Designing a nanobody against a PqqD family protein

The target is a PqqD family protein from an Acidimicrobiia bacterium: MTKVGPTAEHLIETEVGGDISLYDPTSERVVVLNATASDIWRLCDGEQTLDEVIDLIAKAYDQRPDEIRPHVTTTIEQFREEGFLVS

The starting nanobody, numbered sequentially like the target, is: QVQLQESGGGLVMTGGSLRLSCAVSGRTFDIFAVAWFRQAPGKEREFVSGMLWNSDRTYSADSVKDRFTISRDKTKNTVYLQMNSLKPEDTAVYYCAAAEDSPSVVINYRDDYDYWGQGTQVTVSS

Structure prediction before any mutation:
């Protein structure tokens, strides 16, 4: 399985109160990740597969992997579409 | 559905102050962020200041960050923009906007906001 991440180097990360904000200097946009997306973002290190990320999130939220899979998958796809991840 | 209604606009002299209000009603539990945008004649609508609905985290455009403060009264579901040290270039229609919860929201990008008020005119005279 393909590894998720790592995160794109051009993004400047700030974390306040557990929520991650990303500044993209190429577009001057400020992106705020919600709580679940912030947790997923922390796992996008290039060392874990999608299934491994799903399992970790499911355990953290006390959910079944199959129940959380669509949300995690959609969030990671959104990160890729926005150019936030290397892979 | 979320409804937004701005108030508090008007005429003010350079150096003066004004406080705008945005009454937020409807399904407010789905809101992630609220922001003020403004549009001067002949210009595109631009971000002024925004905040997360359920935290104290705020974001402001560089041109106003030392003069404008966004805040919220949780008991009234009302968002404020306190505008101090006003300049003629602050003259614009000011809009309140709200974004629904999403994995990511671009706070300073108008296309990420789902609901908009009708606007209130602020005119700063010299």
């Amino acid at each position: 399985m393909t590894k998720v991440g790592p995160t794109a180097e051009h993004l400047i990360e700030t974390e306040v109160g557990g929520d991650i904000s990303l500044y993209d200097p190429t577009s001057e946009r400020v992106v705020v990740l919600n709580a679940t997306a912030s947790d997923i973002w922390r796992l996008c290190d290039g060392e874990q597969t999608l299934d491994e990320v799903i399992d970790l999130i499911a355990k953290a939220y006390d959910q079944r992997p199959d129940e959380i899979r669509p949300h995690v998958t959609t969030t990671i796809e959104q990160f890729r579409e926005e150019g936030f991840l290397v892979s | 559905q979320v409804q937004l209604q701005e108030s508090g606009g008007g005429l003010v002299m350079t150096g003066g102050s004004l406080r705008l209000s945005c009454a937020v009603s409807g399904r407010t539990f789905d809101i992630f962020a609220v922001a003020w945008f403004r549009q001067a004649p002949g210009k595109e609508r631009e971000f002024v200041s925004g905040m997360l609905w359920n935290s104290d985290r705020t974001y402001s455009a560089d041109s106003v960050k030392d003069r404008f403060t966004i805040s919220r009264d949780k008991t009234k579901n009302t968002v404020y923009l306190q505008m101090n040290s006003l300049k003629p270039e602050d003259t614009a229609v000011y809009y309140c906007a709200a974004a629904e919860d999403s994995p990511s929201v671009v706070i300073n990008y108008r296309d990420d906001y789902d609901y908009w008020g009708q606007g209130t005119q602020v005119t700063v005279s010299s």

All structures and binding effects here are computed predictions, however plausible they look, and none is a measurement.

The first variant combines p.Asp101Glu and p.Ser104Thr in the binder's CDR3, where Asp101 hydrogen-bonds to target Asn34 and Ser104 to target Gln78. Predicted affinity is essentially unchanged. Both bonds survive, and threonine, with its extra methyl group, also meets target Val31, Leu33 and Phe79. The starting design remains the best design so far, and later variants build on it until one improves on it.

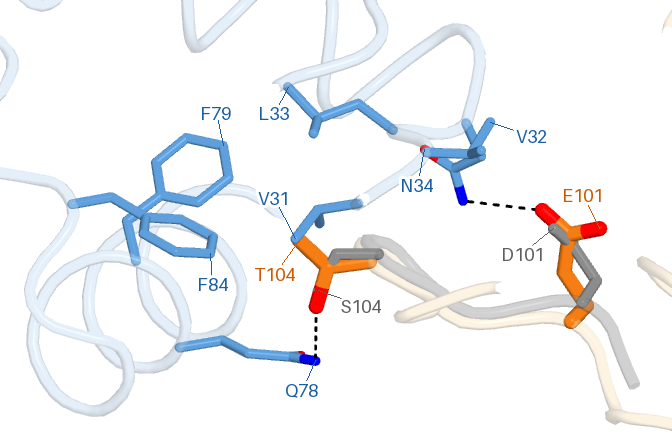
Edits p.Asp101Glu and p.Ser104Thr near target Asn34, Gln78 and Phe79, with old side chains gray, new ones orange and target residues blue. Throughout, dashed lines are the polar contacts of just the one model drawn; a bond that most other predictions lack is treated as absent in the text.

Next come p.Asn108Gly and p.Tyr109Met in CDR3. Asn108 hydrogen-bonds to the backbone of target Glu28 and Val30, while Tyr109 lies against target Arg29. The modelled interaction gets much weaker. Glycine holds no steady contact, and methionine only grazes Arg29. Losing the asparagine's bonds probably matters, though both edits may contribute.

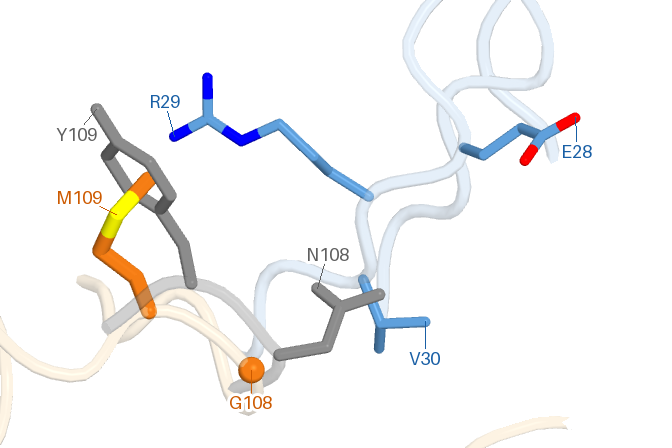
Edits p.Asn108Gly and p.Tyr109Met beside target Glu28, Arg29 and Val30.

Another variant pairs p.Asp101Glu, at the bond to target Asn34, with p.Val105Ala, where the CDR3 backbone hydrogen-bonds to that of target Val32. Predicted affinity decreases. Both bonds persist, so the contacts offer no explanation. Valine favors an extended backbone more than alanine does and may help shape the loop.

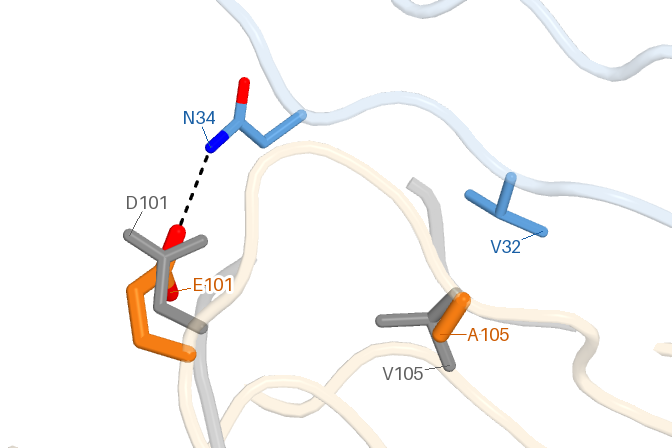
Edits p.Asp101Glu and p.Val105Ala near target Val32 and Asn34.

The edit p.Val105Ala now accompanies p.Phe32Asn in CDR1, where the binder's phenylalanine rests on target Val32 and Asn34. This pair is predicted to be severely damaging. Ala105 keeps its backbone bond, but the new asparagine hardly reaches target Val32. The steeper fall than in the previous variant suggests that the ring provides useful nonpolar cover.

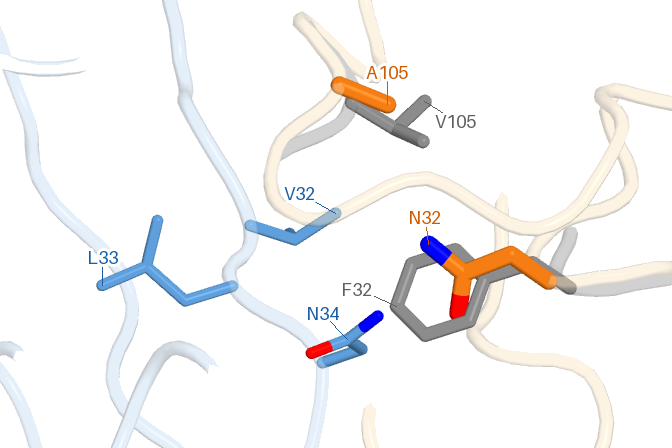
Edits p.Phe32Asn and p.Val105Ala near target Val32, Leu33 and Asn34.

Consider p.Tyr59Ile in CDR2 with p.Ile107Leu in CDR3. Tyr59 hydrogen-bonds to target Ser21 and touches target Val30 and Val32; Ile107 pairs with the Val30 backbone and also touches Val32. The edits are predicted to be tolerated, without a gain. Leucine preserves the contacts at 107, while Ile59 retains only Val30, so the Ser21 bond appears dispensable.

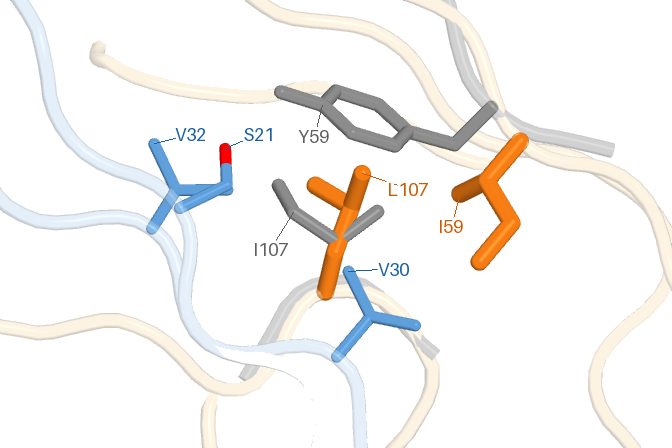
Edits p.Tyr59Ile and p.Ile107Leu near target Ser21, Val30 and Val32.

With p.Tyr59Arg and p.Ser104His, the same tyrosine changes along with the serine bonded to target Gln78. Predicted affinity decreases sharply. Arg59 scarcely meets target Val30, and His104 touches target Val31 but loses the Gln78 bond. Binder Arg57 gains a bond to target Ser21. Both replacements may be too polar for the greasy surfaces they face.

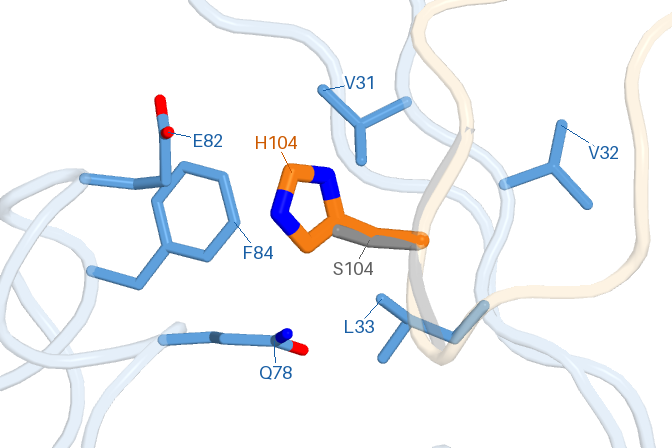
Edit p.Ser104His among target Val31, Leu33, Gln78 and Phe84.

The following variant carries p.Ser104Arg and p.Val106Leu, replacing the partner of target Gln78 and a CDR3 valine that leans on target Arg29. The modelled interaction gets far weaker. Arg104 forms a salt bridge with target Glu82, both new residues touch target Val31, and Leu106 keeps Arg29. Binder Arg57 bonds to target Thr14, while Tyr109 leaves Arg29. A salt bridge may not repay the cost of placing a charge beside nonpolar residues.

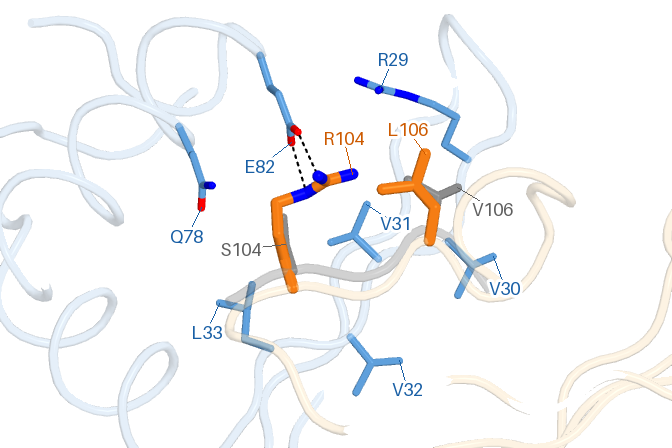
Edits p.Ser104Arg and p.Val106Leu near target Arg29, Val31 and Glu82.

The edits p.Asp101Ser and p.Tyr109Trp alter the binder's contacts with target Asn34 and Arg29, respectively. They are predicted to impair binding. Tryptophan still lies against Arg29 and binder Ser104 gains contact with target Leu33, but Ser101 has no steady partner, probably being too short to reach Asn34.

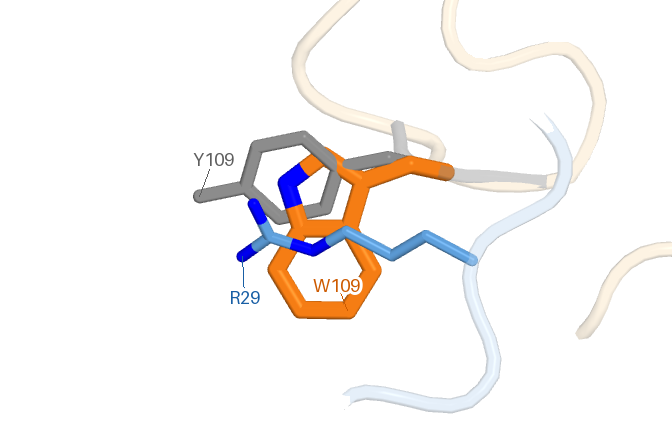
Edit p.Tyr109Trp beside target Arg29.

Now p.Tyr109Trp, at the Arg29 contact, joins p.Ser102Gly, where the CDR3 backbone hydrogen-bonds to target Asn34. Again predicted affinity decreases. Both contacts remain and binder Ser104 meets target Leu33, but Asp101 loses its bond to Asn34, perhaps because glycine loosens the loop. These two variants share both the tryptophan and the lost bond, so either could be responsible.

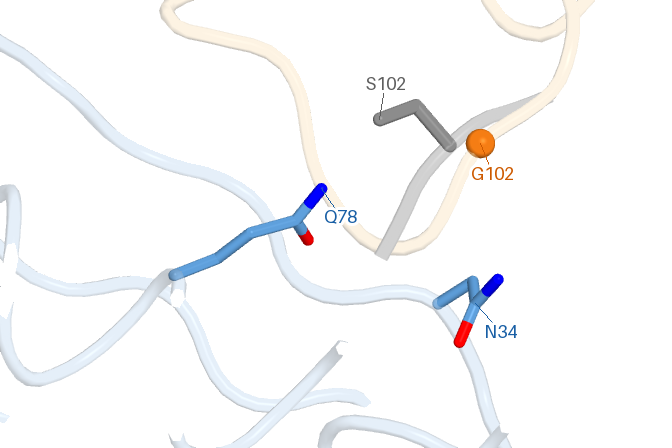
Edit p.Ser102Gly near target Asn34 and Gln78.

In the next variant, p.Ser104Gln and p.Val106Met lengthen the side chains facing target Gln78 and Arg29. The modelled interaction gets weaker. Met106 keeps Arg29 and adds target Val31, while Gln104 touches Val31 but loses the Gln78 bond. Like histidine and arginine, glutamine may give up that bond without fitting the nonpolar surface nearby.

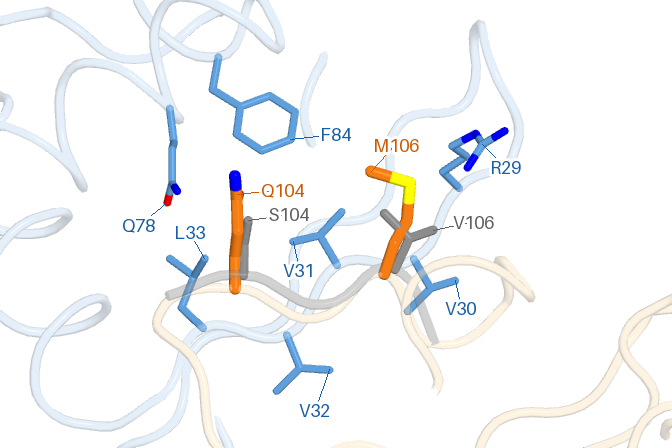
Edits p.Ser104Gln and p.Val106Met near target Arg29, Val31 and Gln78.

Take p.Phe32Ser with p.Asp101Leu, which replace the ring over target Val32 and Asn34 and the carboxylate bonded to Asn34. The combination is predicted to be damaging. Neither new residue holds a steady contact. New hydrogen bonds from binder Ser102 to target Gln78 and binder Tyr109 to target Arg29 apparently fail to compensate.

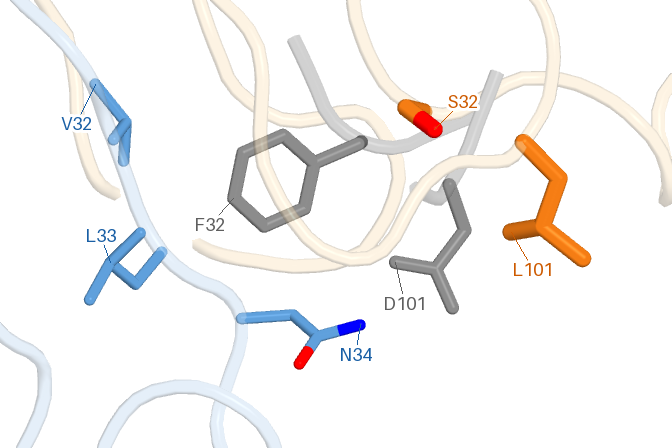
Edits p.Phe32Ser and p.Asp101Leu near target Val32 and Asn34.

Then p.Tyr59Asn, at the contact with target Ser21, Val30 and Val32, is combined with p.Asp101Glu, opposite target Asn34. Predicted affinity decreases. Glu101 maintains its bond, whereas Asn59 only brushes Val30. Since Glu101 also appears in a tolerated variant, the lost nonpolar contact at 59 is the likelier cause.

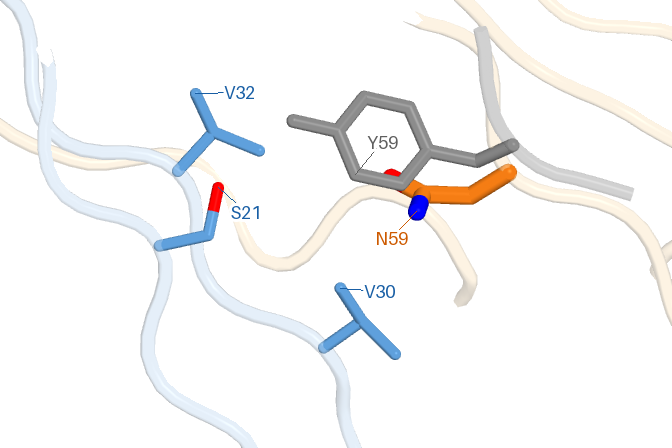
Edit p.Tyr59Asn near target Ser21, Val30 and Val32.

The pair p.Ser102Ala and p.Tyr109Ser changes the residue whose backbone bonds to target Asn34 and the ring against target Arg29. The modelled interaction stays about as strong, and neither edit is kept. Ala102 preserves the backbone bond, Ser109 loses contact, and binder Arg57 bonds to target Thr14. The ring at 109 thus seems nonessential, which points toward Asn108 in the earlier large loss.

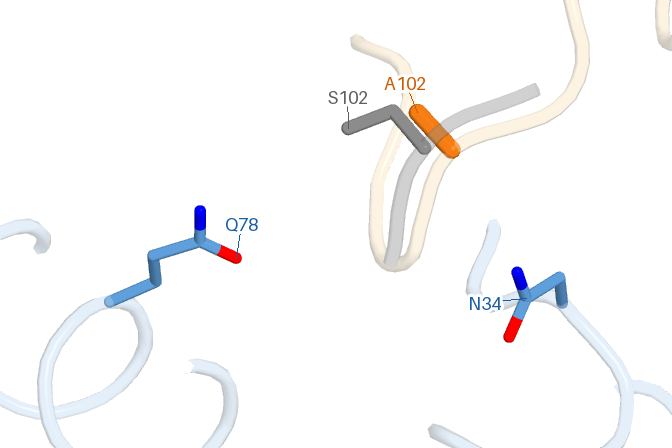
Edit p.Ser102Ala near target Asn34 and Gln78.

Here p.Ser102Ala comes with p.Ser104Leu, replacing the serines that bond to target Asn34, through the backbone, and to target Gln78. The variant is predicted to improve binding and becomes the best design so far, carrying both edits forward. Ala102 keeps its backbone bond. Leu104 gives up the hydrogen bond but nestles among target Val31, Leu33, Gln78, Phe79 and Phe84. Filling this largely hydrophobic pocket is the likely gain, although leucine is not tested alone.

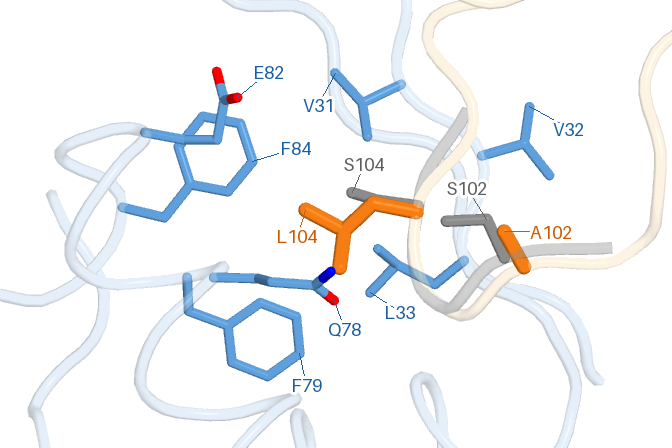
Edits p.Ser102Ala and p.Ser104Leu near target Val31, Leu33, Gln78, Phe79 and Phe84.

On this background come p.Leu52Met and p.Tyr59Ala in CDR2. Leu52 touches target Val32, and Tyr59 contacts target Ser21, Val30 and Val32. Predicted affinity decreases, so both edits are dropped. Met52 adds target Asp19 and binder Arg57 meets Ser21, but Ala59 retains only Val30. Isoleucine does likewise in a tolerated variant, so alanine may be too small, or methionine may carry the cost.

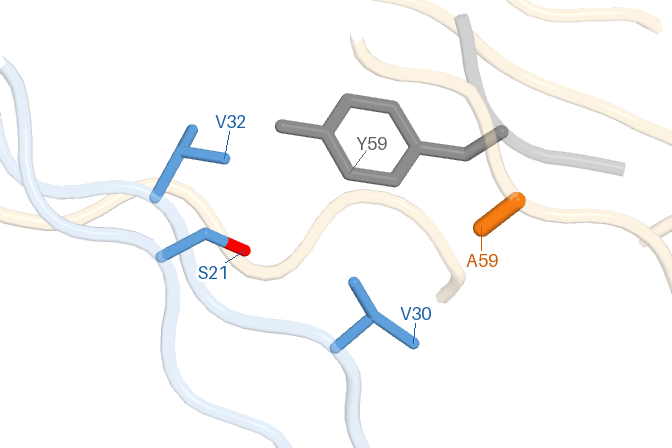
Edit p.Tyr59Ala near target Ser21, Val30 and Val32.

The edits p.Arg57Trp in CDR2 and p.Val106Gln in CDR3 also build on the Ala102 and Leu104 design. There, Arg57 hydrogen-bonds to target Thr14 and touches target Val16, while Val106 contacts target Arg29 and Val31. The modelled interaction gets stronger, and both edits are kept. Trp57 loses the Thr14 bond but spreads over target Val16, Ser21, Val30 and Val32. Gln106 keeps the valine's contacts and adds a hydrogen bond to Arg29.

Nearby, binder Phe32 gains target Asp19 and Leu52 gains Val16, while Tyr59 gives up Ser21 and Val32, and Asn108 leaves Arg29. The indole plausibly covers the valine-rich surface better than arginine, but its contribution cannot be separated from that of glutamine.

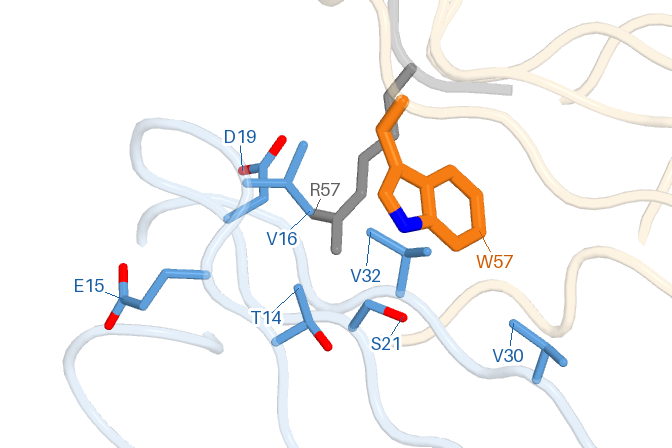
Edit p.Arg57Trp near target Val16, Ser21, Val30 and Val32.

The best design overall carries p.Arg57Trp, p.Ser102Ala, p.Ser104Leu and p.Val106Gln, with a confidently modelled interface and higher predicted affinity than the start: QVQLQESGGGLVMTGGSLRLSCAVSGRTFDIFAVAWFRQAPGKEREFVSGMLWNSDWTYSADSVKDRFTISRDKTKNTVYLQMNSLKPEDTAVYYCAAAEDAPLVQINYRDDYDYWGQGTQVTVSS

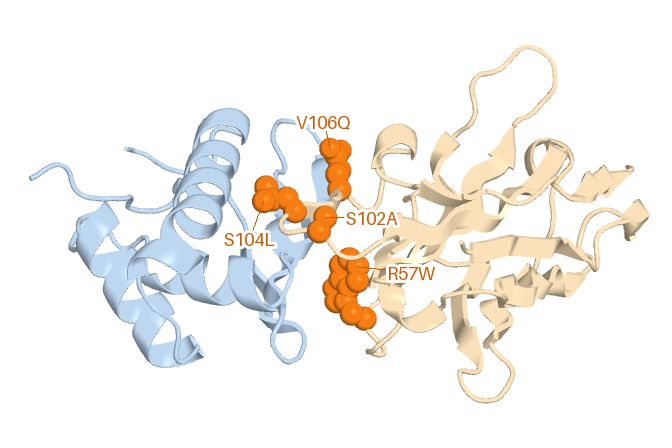
The final complex, with the target pale blue, the binder pale orange and side chains that differ from the start as orange spheres.

For this target, the predictions favor a CDR3 that pairs its backbone with target Val30, Val32 and Asn34 through binder positions 107, 105 and 103. They favor asparagine at 108 to hold the target backbone, a carboxylate at 101 for Asn34, and valine over alanine at 105. Leucine at 104 suits the pocket around target Leu33, Phe79 and Phe84, while glutamine at 106 can bond to target Arg29. The target's patch of Val16, Val30 and Val32 appears to want substantial nonpolar side chains: phenylalanine at binder position 32, tryptophan at 57, and tyrosine or isoleucine at 59.

Alanine at 102 and serine at 109 appear acceptable. Although every edit is judged as part of a pair, the predictions argue against long polar or charged residues at 104, small polar ones at 32, small or strongly polar ones at 59, glycine at 102 or 108, and tryptophan at 109.